# Substitutions in a minibinder against a Micrarchaeota zinc- or iron-chelating domain protein

Target sequence: MGSCLQSGKCCTSFGVCVTPFDLLRISKAIGLKPEDIVQFIPEPPNRERTEPAVIVDTGKFLMVLKWKKELICMFYSGSGCNIYEDRPMLCRTYPFCLKNGKFSEMKSRVCPSSWIPEAMEKKQYLADLKQYEKEVMAYRLMVEKWNGKGGGSFIGFLKYSIKEAKKLSKLF

Starting binder, 73 residues: QFNKEYYKKEFKKLREGAKNGDETARREFKKAAEEFLREILDDDFDLSEDFFDDLQKDDNFDLFLDFFDSFFN

The site on this Candidatus Micrarchaeota protein was mostly helical. The target's M137, A138, L141, L168, L171 and F172 offered nonpolar surface, among charged residues such as E133, R140, E144, K145 and K149. The binder met it with helices 2 to 4 and the loop following helix 2.

All structures and all verdicts on binding came from computation, not experiment. Each mutant was built on the best design so far, the incumbent, and compared with it.

## D46K and F71L

The D46K/F71L mutant was predicted to bind more tightly than the starting design. Binder position 46 only grazed the target's E144, whichever charge it carried. In helix 4, F71 had lain against the target's L168, L171 and F172, whereas the smaller leucine kept only F172.

Elsewhere, the binder's D43 moved away from the like-charged E164 and paired with K149, and its D59 hydrogen-bonded to the target's N100 backbone. Better electrostatics may have helped, but neither substitution was tested alone. This mutant became the incumbent.

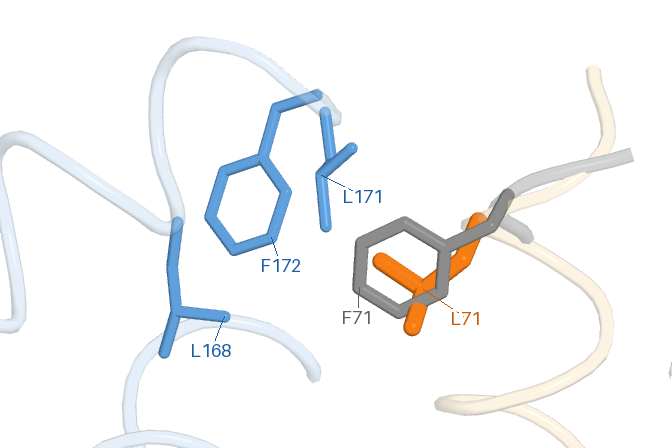
F71L beside target L168, L171 and F172, with the old side chain gray, the new one orange and target residues blue. In every panel, a dashed line is a polar contact in that particular model; the discussion ignores those that don't recur across predictions.

## L63Y and F67I

With L63Y and F67I, binding was likely to be far poorer, and no reliable pose emerged. Both sat in helix 4, where L63 had touched the target's E133 and F67 had reached K134, M137, A138, L141 and F172. A shorter, branched isoleucine probably could not fill the ring's space, though the bulky tyrosine may also have interfered.

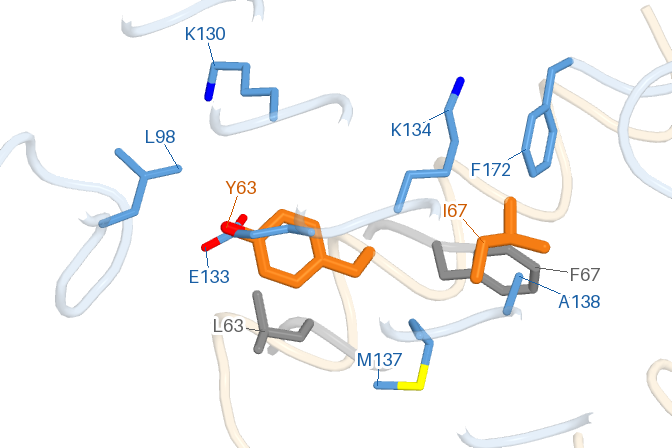
F67I and L63Y overlaid on the incumbent's pose, near target E133, K134, M137, A138 and F172.

## L41F

The modelled interface after L41F was more stable. Leucine in helix 2 had rested on the target's L168. Phenylalanine lay against K145 and E164 instead and kept the backbone hydrogen bond to K167, while the binder's F45 shifted from L141 to E144. Lysine and glutamate have nonpolar stems beneath their charges, which a broad ring plausibly covered well. L41F was carried forward.

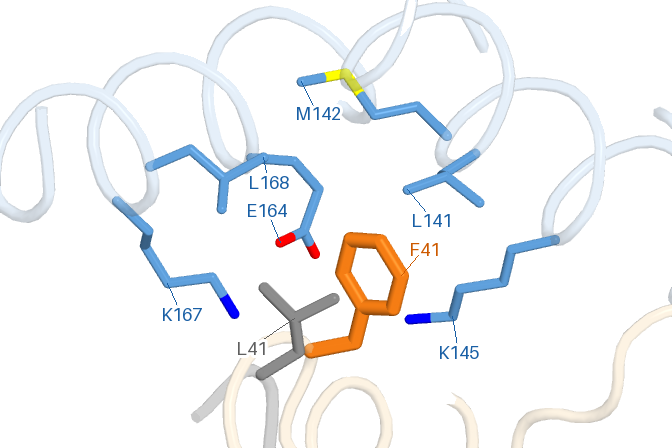
L41F with target K145, E164, K167 and L168.

## N60D and L63M

N60D with L63M left predicted binding about level. In helix 4, N60 had only brushed the target, but aspartate formed salt bridges with its R49 and R140. Methionine kept the E133 contact and added M137.

The binder's acidic loop also changed partners, with D42 and D44 replacing D43 at the target's K145 and K149. The new contacts brought no clear net benefit, so the incumbent stayed.

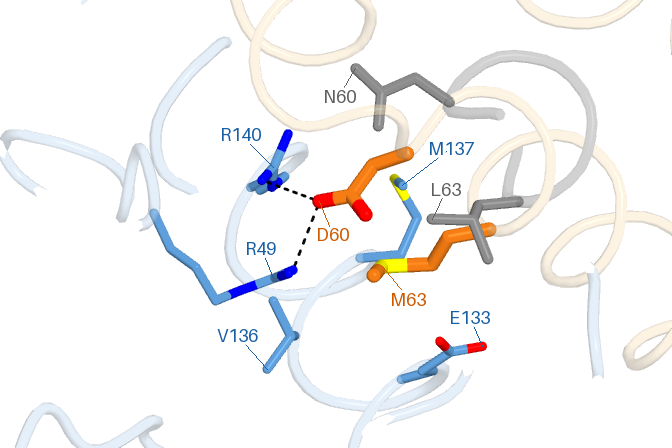
L63M and N60D with target R49, E133, V136, M137 and R140.

## F2Y, L37F, F45L and F51L

Computed binding fell sharply with F2Y, L37F, F45L and F51L, leaving no trustworthy pose. Binder F2 had made no lasting target contact. However, L37 had sat on the target's L141, F45 on E144 and K145, and F51 in helix 3 on R140, L141 and E144. Enlarging one side chain while shrinking two probably spoiled the fit around L141.

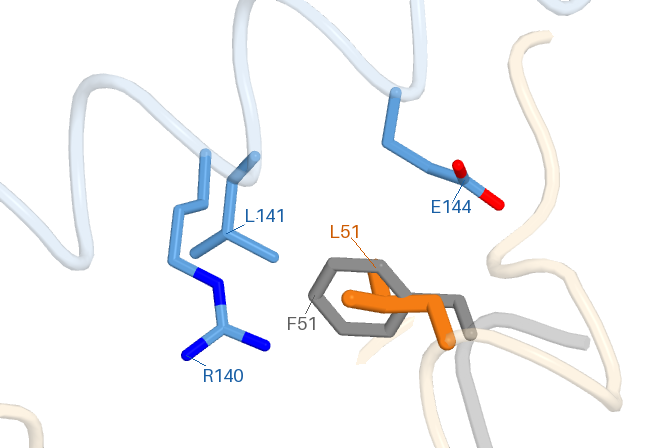
F51L overlaid on the incumbent's pose, beside target R140, L141 and E144.

## F45L

Introducing F45L alone was expected to weaken binding. The loop phenylalanine had spanned the target's E144 and K145, while leucine reached only K145. Contacts gained elsewhere, including binder F41 on L168, did not compensate. As at position 41, a ring seemed to cover these long side chains better. The loss was milder than in the previous mutant, suggesting that F45L explained only part of that result.

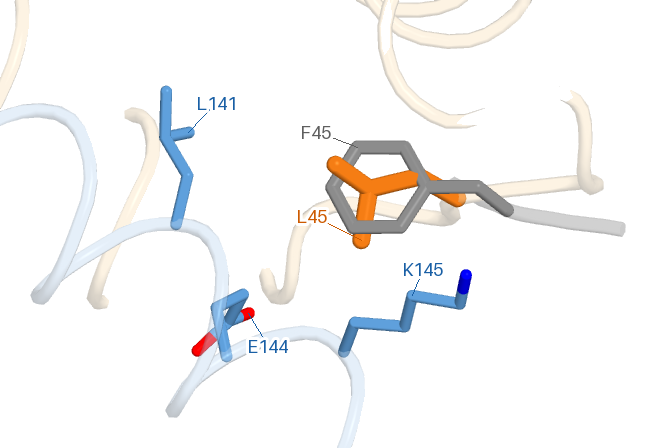
F45L with target L141, E144 and K145.

## F41K

The F41K mutant was predicted to bind far less tightly than the incumbent and could not be placed with confidence. Lysine might have paired with the target's E164, but it removed the ring and brought positive charge near K145 and K167. Taken with L41F, this suggested that the position needed nonpolar bulk.

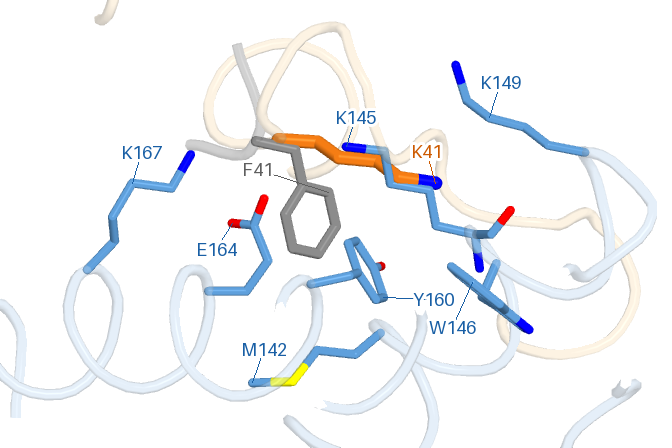
F41K overlaid on the incumbent's pose, near target K145, K149, E164 and K167.

## K12A

With K12A, binding was likely to be comparable. Neither side chain at this helix 1 position held a target contact. The binder's D42 and D44 again took over from D43, so that exchange evidently did not require a nearby substitution. K12A was not kept.

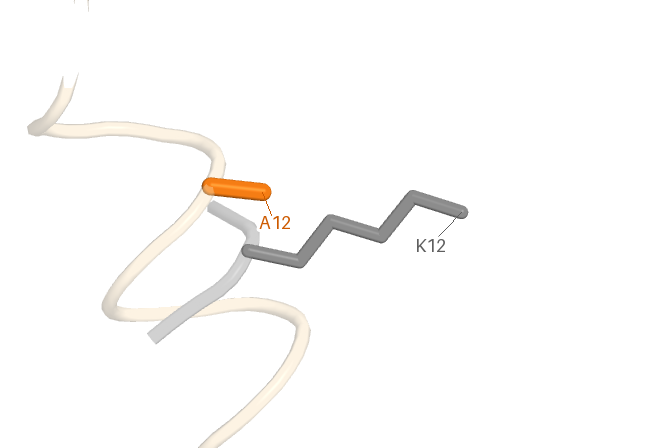
K12A, with no target residue close enough to draw.

## K57E

The interface after K57E was computed to be less stable. This binder loop position had no persistent target contact before or after, and D42 replaced D43 at the target's K145 and K149, much as in mutants that broke even. The contacts did not explain the loss.

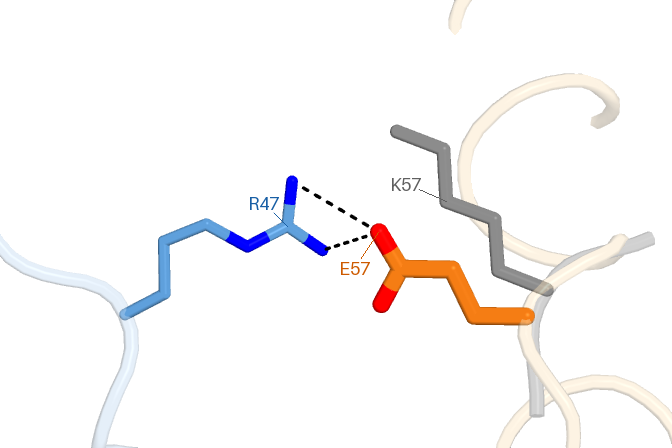
K57E and target R47.

## D58N and S70D

D58N with S70D lowered predicted binding. Loop position 58 stayed clear of the target, and in helix 4, S70 had skimmed the target's K134 but aspartate formed no salt bridge with it. The binder's D59 also lost its hydrogen bond to the N100 backbone. That may have mattered, though it could not be pinned on either substitution.

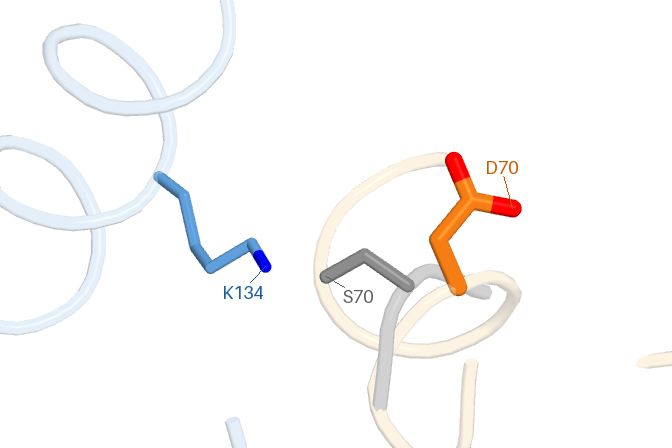
S70D and target K134.

## L37D, D42E, D59A and F67S

Modelled binding dropped steeply with L37D, D42E, D59A and F67S, and no dependable pose was found. Binder D42 had held no stable contact in the incumbent. L37D put a charge where leucine had met the target's L141, D59A removed the side chain bonded to N100, and F67S stripped the large ring from helix 4. Lost hydrophobic packing was a likely cause, with the individual shares unknown.

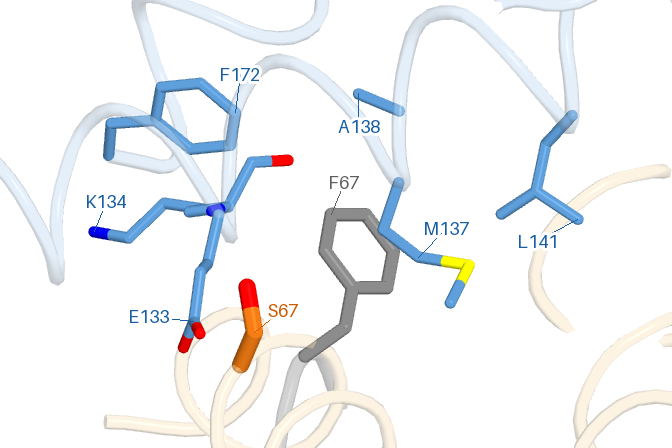
F67S overlaid on the incumbent's pose, near target K134, M137, A138, L141 and F172.

## L47A

Introducing L47A was expected to weaken binding greatly. This loop leucine had made only glancing contact with the target's L141 and E144, and alanine still packed against E144. The binder's F41 and D43, however, came off K145, although D42 picked it up. Direct contacts hardly accounted for so large a loss, so L47 may have braced the loop and its neighbouring rings.

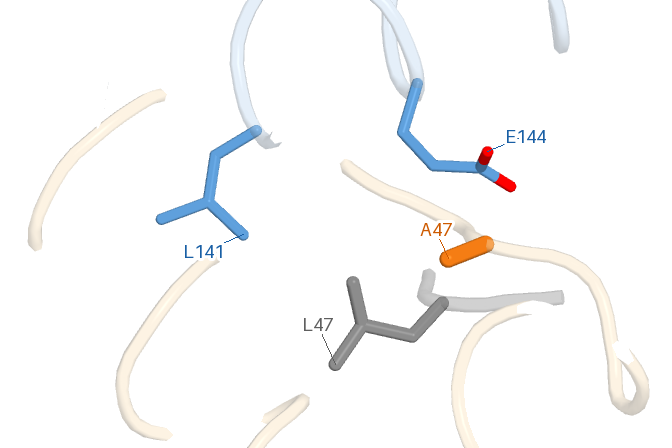
L47A with target L141 and E144.

## K4R, K30F, N60D and L63M

The mutant combining K4R, K30F, N60D and L63M was predicted to bind more tightly than the incumbent. D60 paired with the target's R140, M63 lay across E133, V136 and M137, and the binder's D42 and D44 took up the lysine salt bridges.

R4 in helix 1 and F30 in helix 2 made no sustained target contact. Yet N60D/L63M alone had only broken even, so one or both may have helped indirectly, perhaps through the binder's fold. All four substitutions were carried forward.

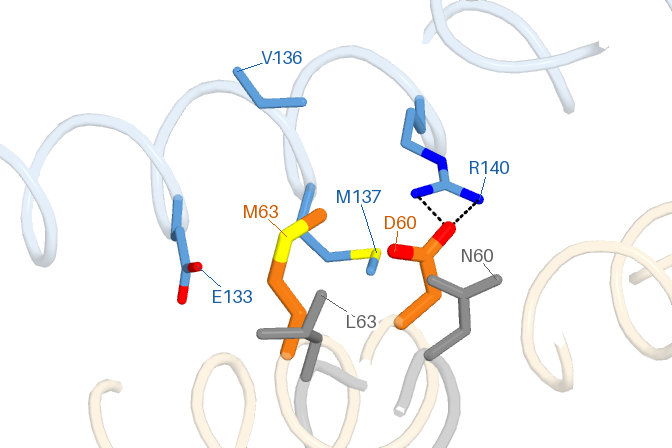
L63M and N60D with target E133, V136, M137 and R140.

## D42G and D50S

With D42G and D50S, binding was likely to be about the same. Glycine gave up the loop's D42 salt bridges to the target's K145 and K149, while position 50 in helix 3 stayed out of contact. Binder F41 gained a backbone hydrogen bond to K145, and F45 left E144. Such salt bridges may be worth little when water competes for the charges. The incumbent stayed.

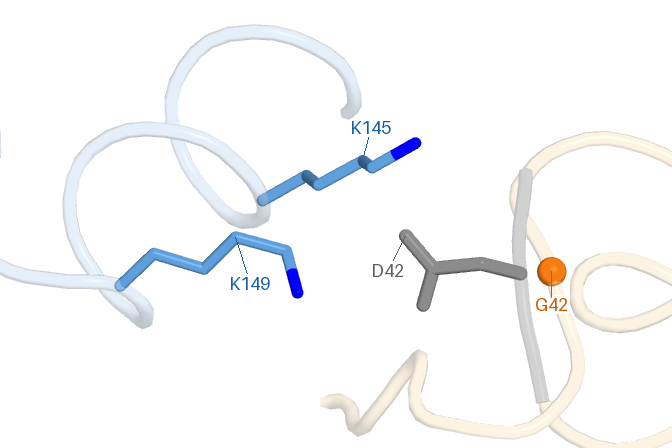
D42G with target K145 and K149.

## D44N, F51L, L55K and F64D

The interface after D44N, F51L, L55K and F64D was computed to be far less stable, with no convincing pose. D44N removed the charge paired with the target's K149, and F51L shrank the ring over R140, L141 and E144. L55K and F64D both placed charges by M137, which L55 had grazed and F64 had packed against. Disturbing this nonpolar patch probably hurt, but no single substitution could be blamed.

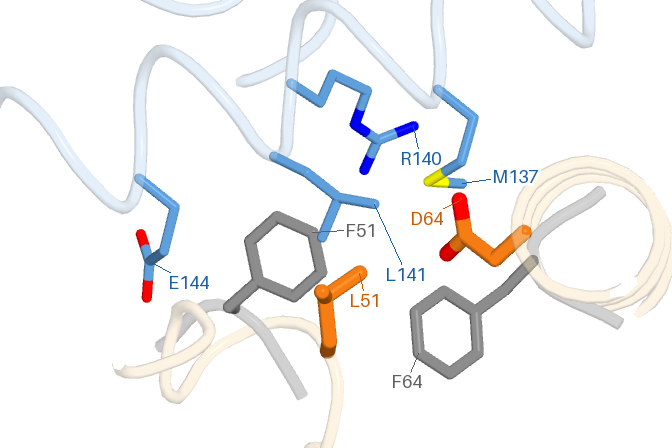
F51L and F64D overlaid on the incumbent's pose, near target M137, R140, L141 and E144.

## The best design and what the predictions favored

Best binder: QFNREYYKKEFKKLREGAKNGDETARREFFKAAEEFLREIFDDDFKLSEDFFDDLQKDDDFDMFLDFFDSLFN

It carried K4R, K30F, L41F, D46K, N60D, L63M and F71L, and was predicted to bind far better than the start, with a confidently modelled interface.

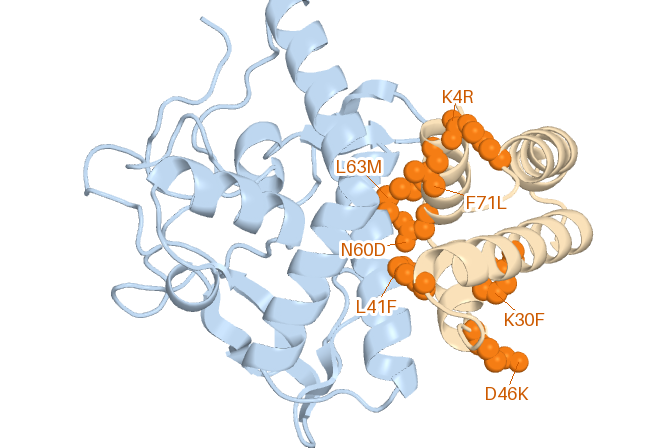
The final complex, with the target pale blue, the binder pale orange and side chains that differ from the start as orange spheres.

The predictions favored a hydrophobic core over the target's M137, A138 and L141, supplied by binder L37, F51, F64 and F67, although these were only ever changed in groups. I40 and L71 extended it toward L171 and F172. Single substitutions gave the clearest preferences: phenylalanine at 41 and 45, against the target's K145 and neighbouring glutamates, and leucine over alanine at 47.

At the rim, the best design used S48 to hydrogen-bond with the target's E144, D59 with the N100 backbone, D60 against R140, M63 by M137, and loop aspartates near K145 and K149. Individual salt bridges appeared negotiable. The predictions argued against shrinking the interface rings at 45, 51 and 67, putting charges into the hydrophobic core, and assuming that a residue with little target contact was free to change.